# Mutational analysis of a minibinder against a PTS EIIA type-2 domain protein

The target was a PTS EIIA type-2 domain-containing protein from the Bacillus cereus group.

Target sequence: MQILKRELIILDIDATTAEEAVKELGILLVENNLSNKEYVFSLLDTYRMDINPFVLSHMVAIAQTDAYEDVHNDALVLVRLKHTVDFGKLSRQPVRLLFGITATNSDTHLKMHNMIVELINNDTAFSALLNEKTPDSLFEVLQYHLNKRNHN

Starting minibinder (94 residues): PSRLERKLQKILREAGVEEAFTKKFGATMASIYDAQVDGSSKGTMSKEGSQERKLNTVAFFILMNLKKAKVSEETKRESYDKAKAAVEEEIAHN

Predicted starting complex, target first:
Amino acid sequence: MQILKRELIILDIDATTAEEAVKELGILLVENNLSNKEYVFSLLDTYRMDINPFVLSHMVAIAQTDAYEDVHNDALVLVRLKHTVDFGKLSRQPVRLLFGITATNSDTHLKMHNMIVELINNDTAFSALLNEKTPDSLFEVLQYHLNKRNHN
Amino acid sequence: PSRLERKLQKILREAGVEEAFTKKFGATMASIYDAQVDGSSKGTMSKEGSQERKLNTVAFFILMNLKKAKVSEETKRESYDKAKAAVEEEIAHN
Repeated sequence: MQILKRELIILDIDATTAEEAVKELGILLVENNLSNKEYVFSLLDTYRMDINPFVLSHMVAIAQTDAYEDVHNDALVLVRLKHTVDFGKLSRQPVRLLFGITATNSDTHLKMHNMIVELINNDTAFSALLNEKTPDSLFEVLQYHLNKRNHN
Repeated sequence: PSRLERKLQKILREAGVEEAFTKKFGATMASIYDAQVDGSSKGTMSKEGSQERKLNTVAFFILMNLKKAKVSEETKRESYDKAKAAVEEEIAHN
């Protein structure tokens, strides 16, 4: 299980559309052997549904799907967008933080989804997600908070 | 079973979804709902933001699980809308 490792964090990419942002995240997944290309097609198909459930909350979306058979390794990744990108279908839904989940099963999927929720609910972690300048410094802050949840 | 679990099961039964699937769906979505903790109201999450996040989380898993139901696409969409509304009502009551 690879949770927001340095190589799984890309900061401040210049994507202008939600689909472009999801494609960039998909490249990260395939290049790090987290999934095959079919998983990325499944992410795009999910985004393109009439109901797009990627937006989690203000500024935060999760690229996720149920194509567990196409996942090679359980991982949580982050793509931060240089500028806000609209992920909304009916109303504007601005996003700066695009997380991605690769999970081999539904239980792991939910566990990773809840890790994201815990990070964005923590003021220090959320500020780091938005403002840290390097993947190394961001990784350090995030691992501190994720290790606290694991203890208890 | 919880009020939400019973509402979700009723929605799927009325839609003609097979009983074993219906029971598992209701229990699973209610469990996901119950596992959602409220964030800090001081931090990045207002009460409204926390409610939105909870709704969006459960709605995502409703959508993914309904994809597997053996009913028409029209029935899946109607069931999704009803299930999401039931979750939204439950959040408003609490």

The site combined a helical surface of the target, including His109, Leu110, His113, Val117 and Ile120, with loops bearing Ile51, Pro53, Leu56 and Asp66. Binder helix 3 spanned both regions and supplied most of the starting contacts, with further contributions from helices 2 and 4 and the loop after helix 2. All structures and binding changes were computed predictions, not laboratory measurements. Each candidate was compared with its parent, the best design up to that point.

## 1. Ser40Leu

Ser40Leu, in binder helix 2, scored above the starting design and became the parent. Neither side chain made a persistent target contact. Elsewhere, binder Gly43 gained a backbone-to-backbone hydrogen bond with target Asp123, and binder Glu52 came to rest against target Ser57. The benefit may have been indirect, since leucine favors a helix more than serine does.

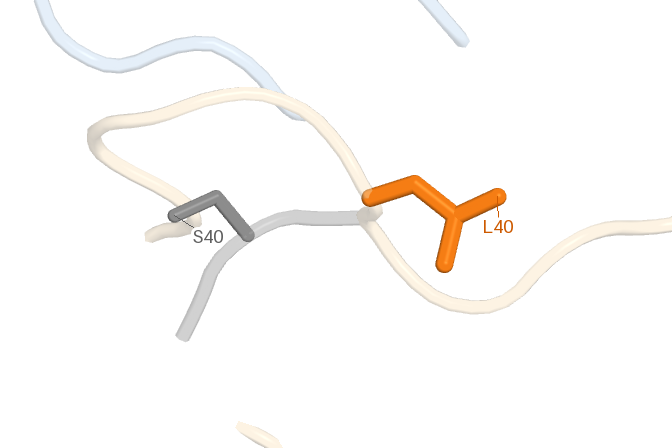
Ser40Leu, with the old binder laid onto the new pose, the old side chain gray and the new one orange; target residues, blue in other close-ups, were too distant to draw. Each close-up shows one of several predicted models, with close polar atoms joined by dashes; only those that persist from model to model count as bonds in the text.

## 2. Gly39Ile

The Gly39Ile candidate scored above the parent and was carried forward. Glycine at this helix 2 position had only grazed target Asn121, whereas isoleucine packed against target Asn114 and Glu118. Binder Leu40 now also contacted target Val117 and Asn121, bonding to the latter through its backbone, although the hydrogen bond from binder Gly43 was lost. The added nonpolar bulk probably seated helix 2 more closely against the target helix.

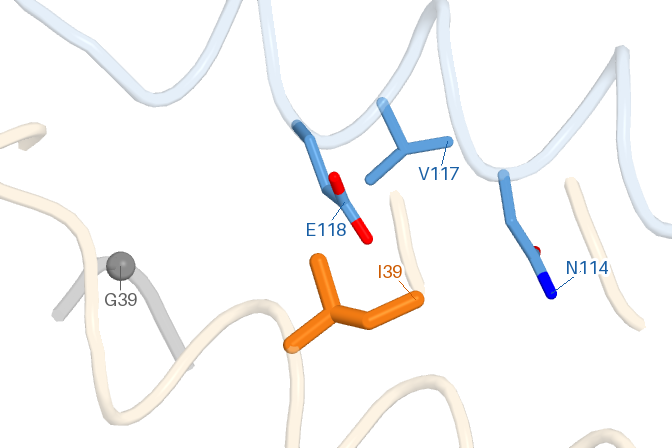
Gly39Ile beside target Asn114, Val117 and Glu118, with the old binder laid onto the new pose.

## 3. Asn56Tyr

With Asn56Tyr in helix 3, the binder scored far below the parent. Asparagine had lain against target Leu56 and hydrogen-bonded to its backbone. The candidate could not be placed reliably on the target, so its contacts were unknown. An aromatic ring may have been too large for a position so near the target backbone.

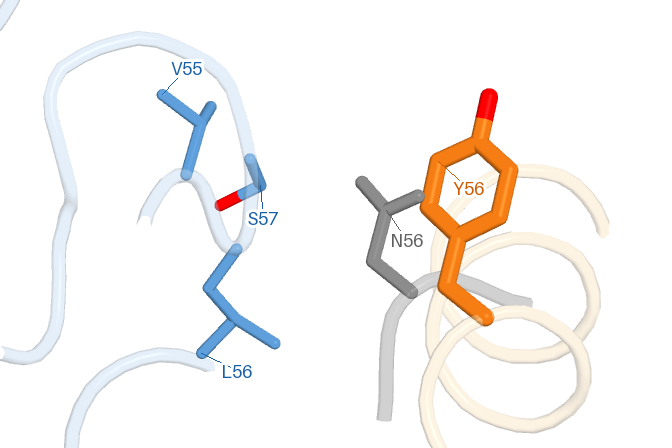
Asn56Tyr laid onto the parent's pose, beside target Val55, Leu56 and Ser57.

## 4. Arg77Pro

Arg77Pro, in binder helix 4, scored far below the parent. Arginine had rested on target Ile51, but proline made no lasting contact. Farther away, binder Thr44 lost hydrogen bonds to the backbone of target Asn121 and Asp123, and binder Met45 left target Phe126. Proline lacks the backbone NH that a helix uses, so it may have distorted helix 4 and shifted the wider interface.

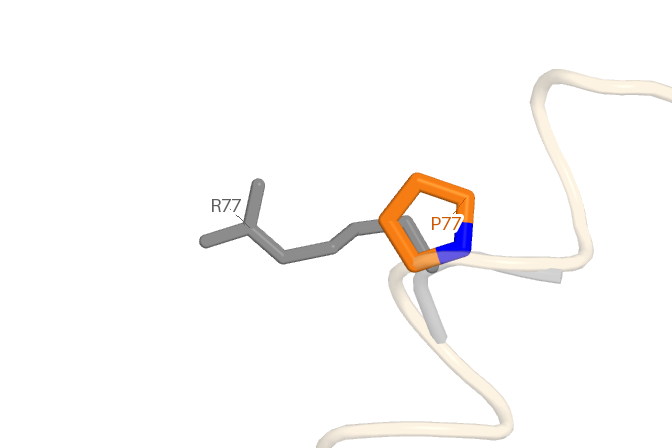
Arg77Pro, with the old binder laid onto the new pose and no target residue near enough to draw.

## 5. Asn56Ile

The helix 3 mutation Asn56Ile scored far below the parent. Isoleucine still touched target Leu56 but could not hydrogen-bond to its backbone. Contacts also shifted around target Asn121, with both gains and losses, and binder Met64 reached target Thr46. The result suggested that nonpolar packing could not replace the amide's hydrogen bond.

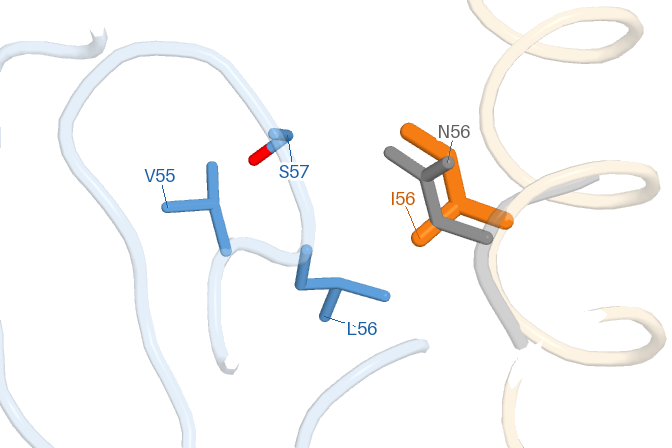
Asn56Ile with target Val55, Leu56 and Ser57.

## 6. Met45Lys

Met45Lys, in the binder loop, scored level with the parent and was not retained. Lysine kept methionine's contact with target Asn121 but not with Phe126, and binder Leu40 lost its backbone hydrogen bond to target Asn121. Neither lost interaction appeared essential.

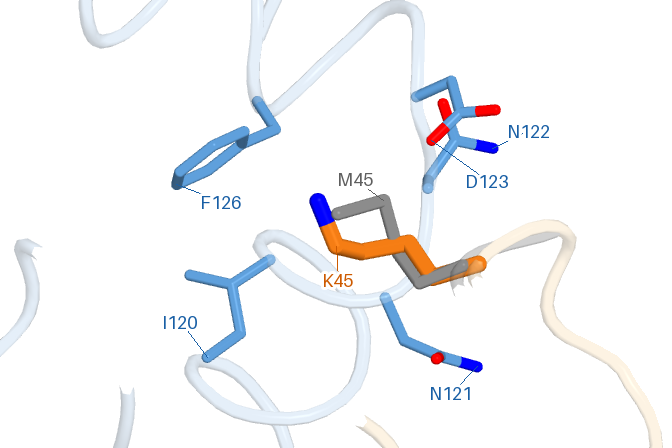
Met45Lys near target Ile120, Asn121, Asp123 and Phe126.

## 7. Met45Thr

At the same loop position, Met45Thr scored about the same as the parent, and methionine stayed. Threonine gave up target Phe126 but still packed against target Asn121, adding backbone and side-chain hydrogen bonds to it. These polar contacts may have offset the lost packing, or the position may simply have been permissive.

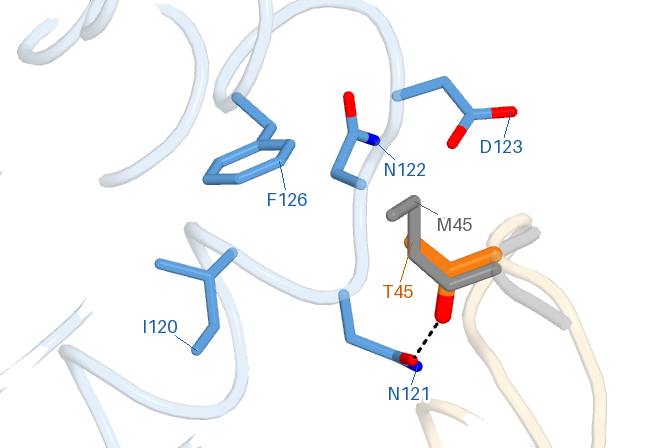
Met45Thr near target Ile120, Asn121, Asp123 and Phe126.

## 8. Leu40Met

The Leu40Met candidate scored on a par with the parent and was set aside. Leucine in helix 2 had packed against target Val117 and Asn121, with a backbone hydrogen bond to the latter; methionine only brushed them. Binder Met64 also lost contact with target Thr65. Both side chains are nonpolar and favor helices, which may have mattered more than their exact fit.

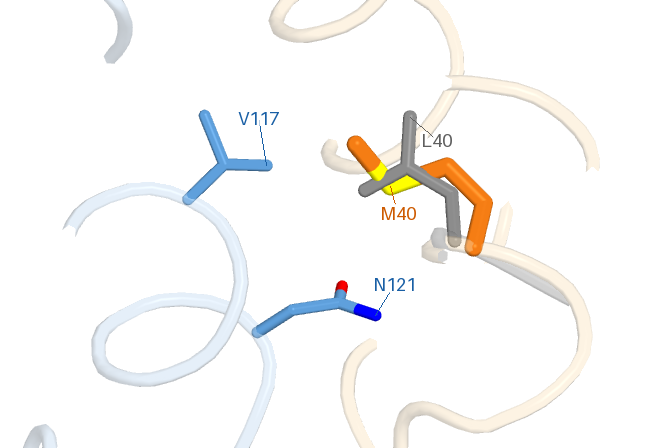
Leu40Met with target Val117 and Asn121.

## 9. Ile39Val

Shortening a helix 2 side chain by Ile39Val gave a candidate that scored below the parent. Valine retained target Asn114 and Glu118 and also touched Val117. However, binder Leu40 no longer packed against target Asn121, nor binder Met64 against target Thr65. Isoleucine's extra carbon may therefore have helped to position the surrounding interface.

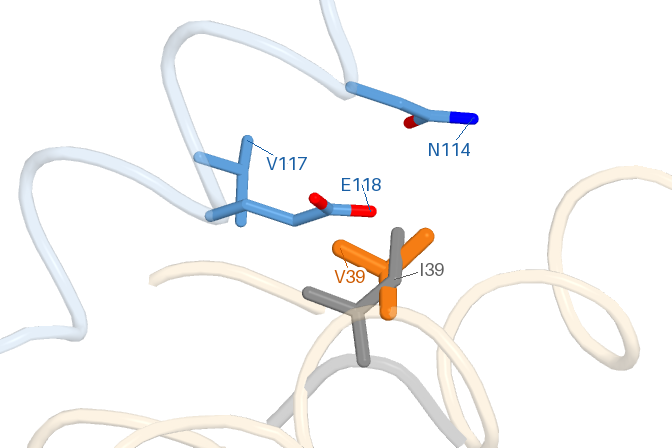
Ile39Val with target Asn114, Val117 and Glu118.

## 10. Asn56Asp

Asn56Asp, in binder helix 3, scored below the parent. The binder adopted a different pose, in which aspartate left target Leu56, lay against target Ile51 and Asn52, and hydrogen-bonded to the backbone of the latter. Aspartate matches asparagine in size, but its charged side chain cannot donate a hydrogen bond. Together with the tyrosine and isoleucine results, this pointed to a need for a compact, neutral donor.

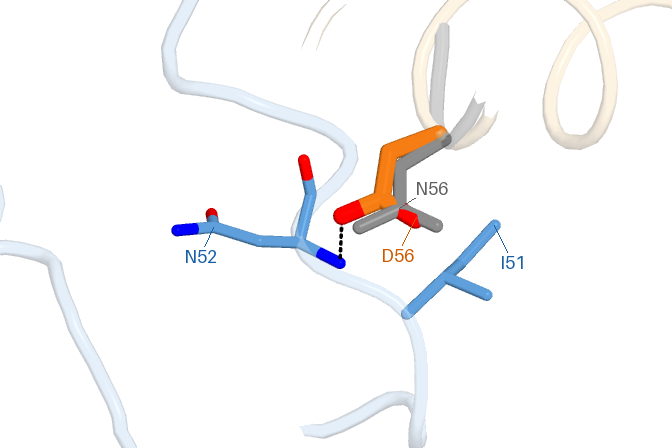
Asn56Asp beside target Ile51 and Asn52, with the old binder laid onto the new pose.

## 11. Arg53Val

The candidate carrying Arg53Val in helix 3 scored above the parent and replaced it. Arginine had contacted target Leu56, Ser57 and Ile120 and hydrogen-bonded to Asn121; valine sat against target Leu56 and Val117. Binder Ile39 and Thr44 gained hydrogen bonds to target Asn121, while binder Met45 exchanged target Phe126 for Ile120. A small nonpolar side chain plausibly suited this hydrophobic patch better than a long charged one and let the neighboring loop settle.

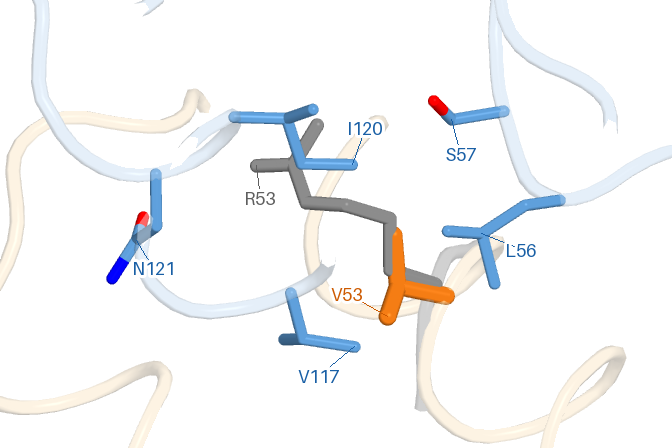
Arg53Val with target Leu56, Ser57, Val117, Ile120 and Asn121.

## 12. Tyr80Asp

Tyr80Asp, in binder helix 4, scored level with the new parent and was not adopted. Tyrosine's packing against target Ile51 gave way to a negative charge near target Asp50. Among other shifts, binder Lys84 replaced binder Arg77 as the salt-bridge partner of that aspartate, and binder Leu63 moved against it. This rearrangement may have absorbed the expected repulsion.

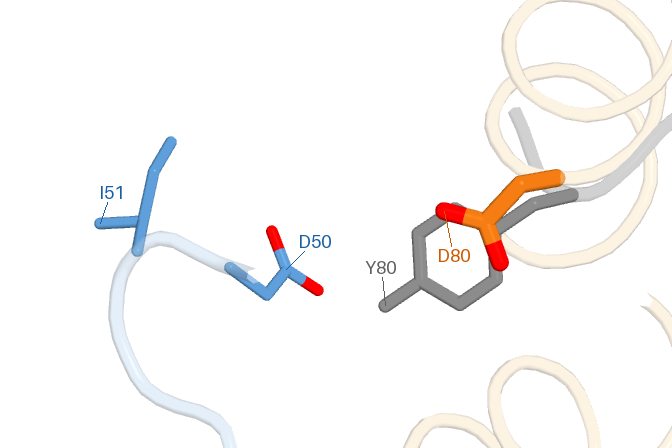
Tyr80Asp with target Asp50 and Ile51.

## 13. Glu52Gln

With Glu52Gln in helix 3, the binder scored much as the parent did, so glutamate was kept. Both residues lay against target Ser57, and glutamine added a hydrogen bond to the backbone of target His58. Removing the charge and adding this bond brought no evident net benefit.

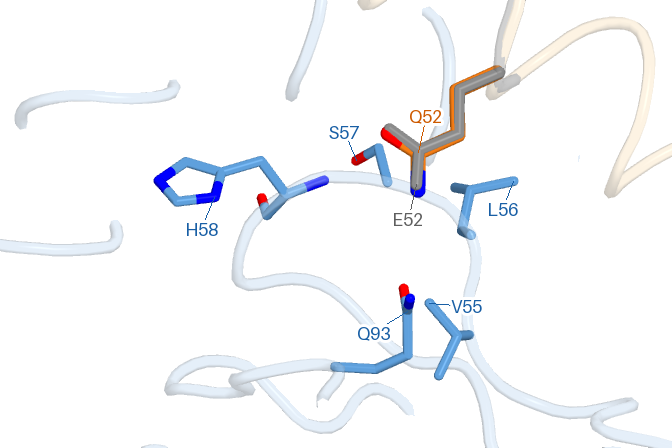
Glu52Gln near target Val55, Leu56, Ser57, His58 and Gln93.

## 14. Phe60Leu

Phe60Leu, also in helix 3, scored about even with the parent and was not carried forward. Leucine preserved the contacts with target Pro53 and Gln64 but no longer reached target His109. A smaller hydrophobic side chain thus seemed sufficient here.

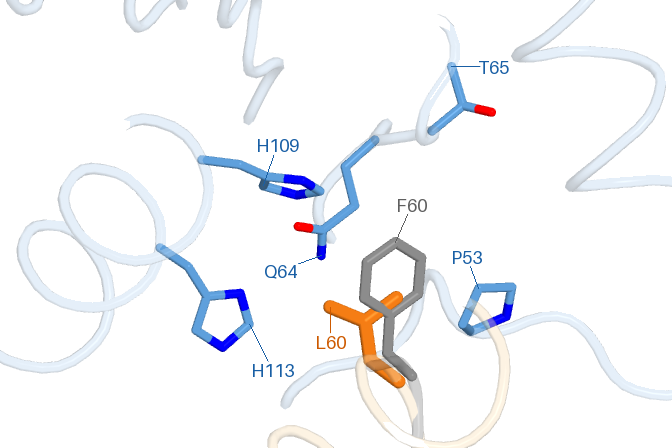
Phe60Leu among target Pro53, Gln64, Thr65, His109 and His113.

## 15. Thr44Asp

The loop mutation Thr44Asp scored no differently overall, leaving the parent in place. Like threonine, aspartate shared a backbone-to-backbone hydrogen bond with target Asn121, bonded to the backbone of target Asp123 and packed against that residue. It also brought like charges together there, and binder Leu40 lost its hydrogen bond to target Asn121. The preserved backbone interactions may explain why the charge was tolerated.

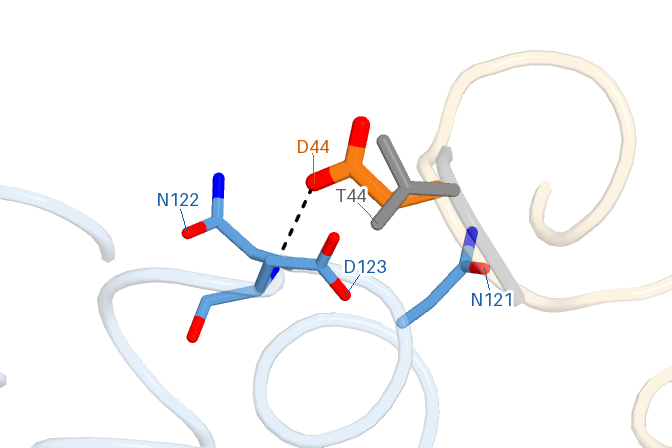
Thr44Asp with target Asn121, Asn122 and Asp123.

## 16. Thr44Asn

Thr44Asn scored on a par with the parent, and threonine remained in the loop. Asparagine lacked some of threonine's hydrogen bonds but kept the backbone pairing with target Asn121, along with the packing against target Asp123 and the bond to its backbone. All three small polar residues shared these contacts, which appeared to be enough.

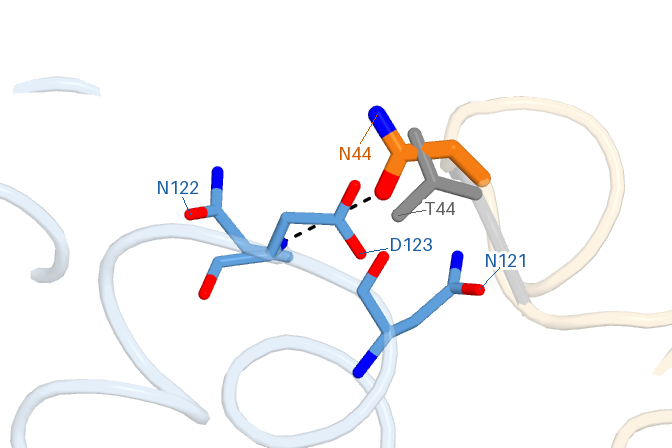
Thr44Asn with target Asn121, Asn122 and Asp123.

## 17. Gln36Asn

In binder helix 2, Gln36Asn scored about the same as the parent and was not kept. Both amides hydrogen-bonded to target Asn114, suggesting that either length could serve.

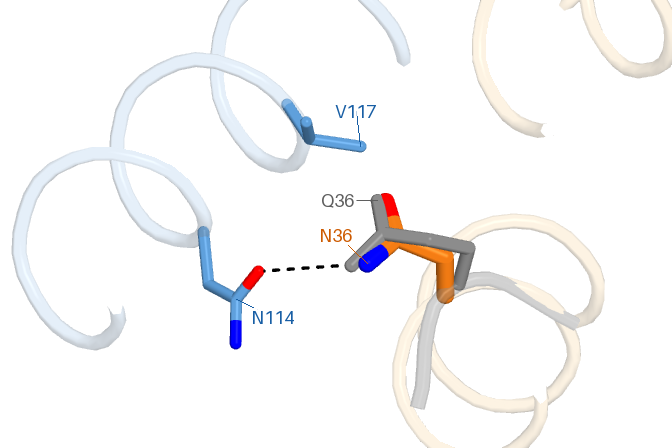
Gln36Asn with target Asn114 and Val117.

## 18. Val53Ile

The Val53Ile candidate scored level with the parent, so valine stayed in helix 3. Isoleucine retained target Leu56 and Val117 and extended to Ser57 and Ile120. Meanwhile, binder Leu40 lost its hydrogen bond to target Asn121, and binder Thr44 and Met64 lost packing against target Asp123 and Thr65, respectively. The gains and losses may have cancelled.

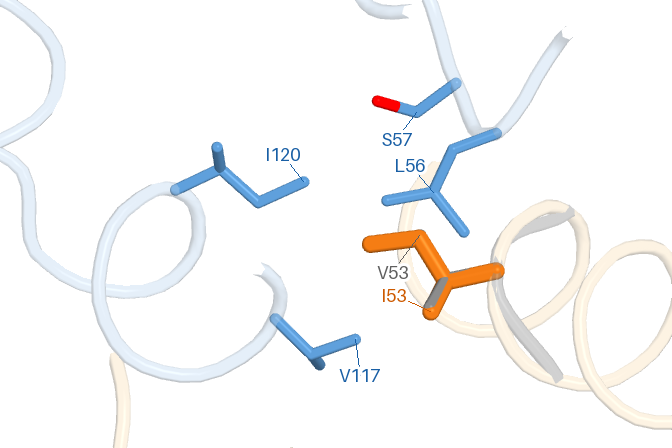
Val53Ile with target Leu56, Ser57, Val117 and Ile120.

## Final design and target preferences

The best design was candidate 11, which combined Gly39Ile, Ser40Leu and Arg53Val. It scored far above the starting design, and its interface was predicted with confidence.

Final sequence: PSRLERKLQKILREAGVEEAFTKKFGATMASIYDAQVDILSKGTMSKEGSQEVKLNTVAFFILMNLKKAKVSEETKRESYDKAKAAVEEEIAHN

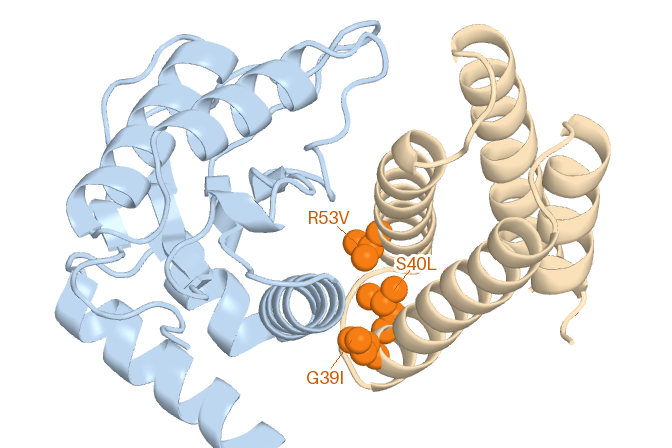
The final complex, with the target pale blue, the binder pale orange and the side chains changed by Gly39Ile, Ser40Leu and Arg53Val as orange spheres.

The predictions favored nonpolar binder side chains facing the target helix from Asn114 to Asn121 and the adjacent target Leu56. Isoleucine did better than glycine or valine at binder position 39, leucine or methionine served at 40, and valine or isoleucine at 53. The strictest preference was for binder Asn56, which in the final model hydrogen-bonded to the backbone of target Val55 and Leu56.

Helix 3 carried much of the remaining interface. Binder Thr57 bonded to target His113, binder Phe61 covered target His109, Leu110 and His113, binder Leu63 met target Met49 and Ile51, and binder Lys67 paired with target Asp66. These positions were not varied, so their importance was inferred from contacts alone. There was latitude for a small polar residue at binder position 44, either amide at 36, and phenylalanine or leucine at 60, while positions 45, 52 and 80 tolerated changes in charge.

The predictions disfavored bulky, nonpolar or acidic replacements for binder Asn56, and proline at position 77 in helix 4. Overall, they favored a binder with intact helices, aliphatic packing around target Val117 and a small neutral amide against the backbone of the target loop.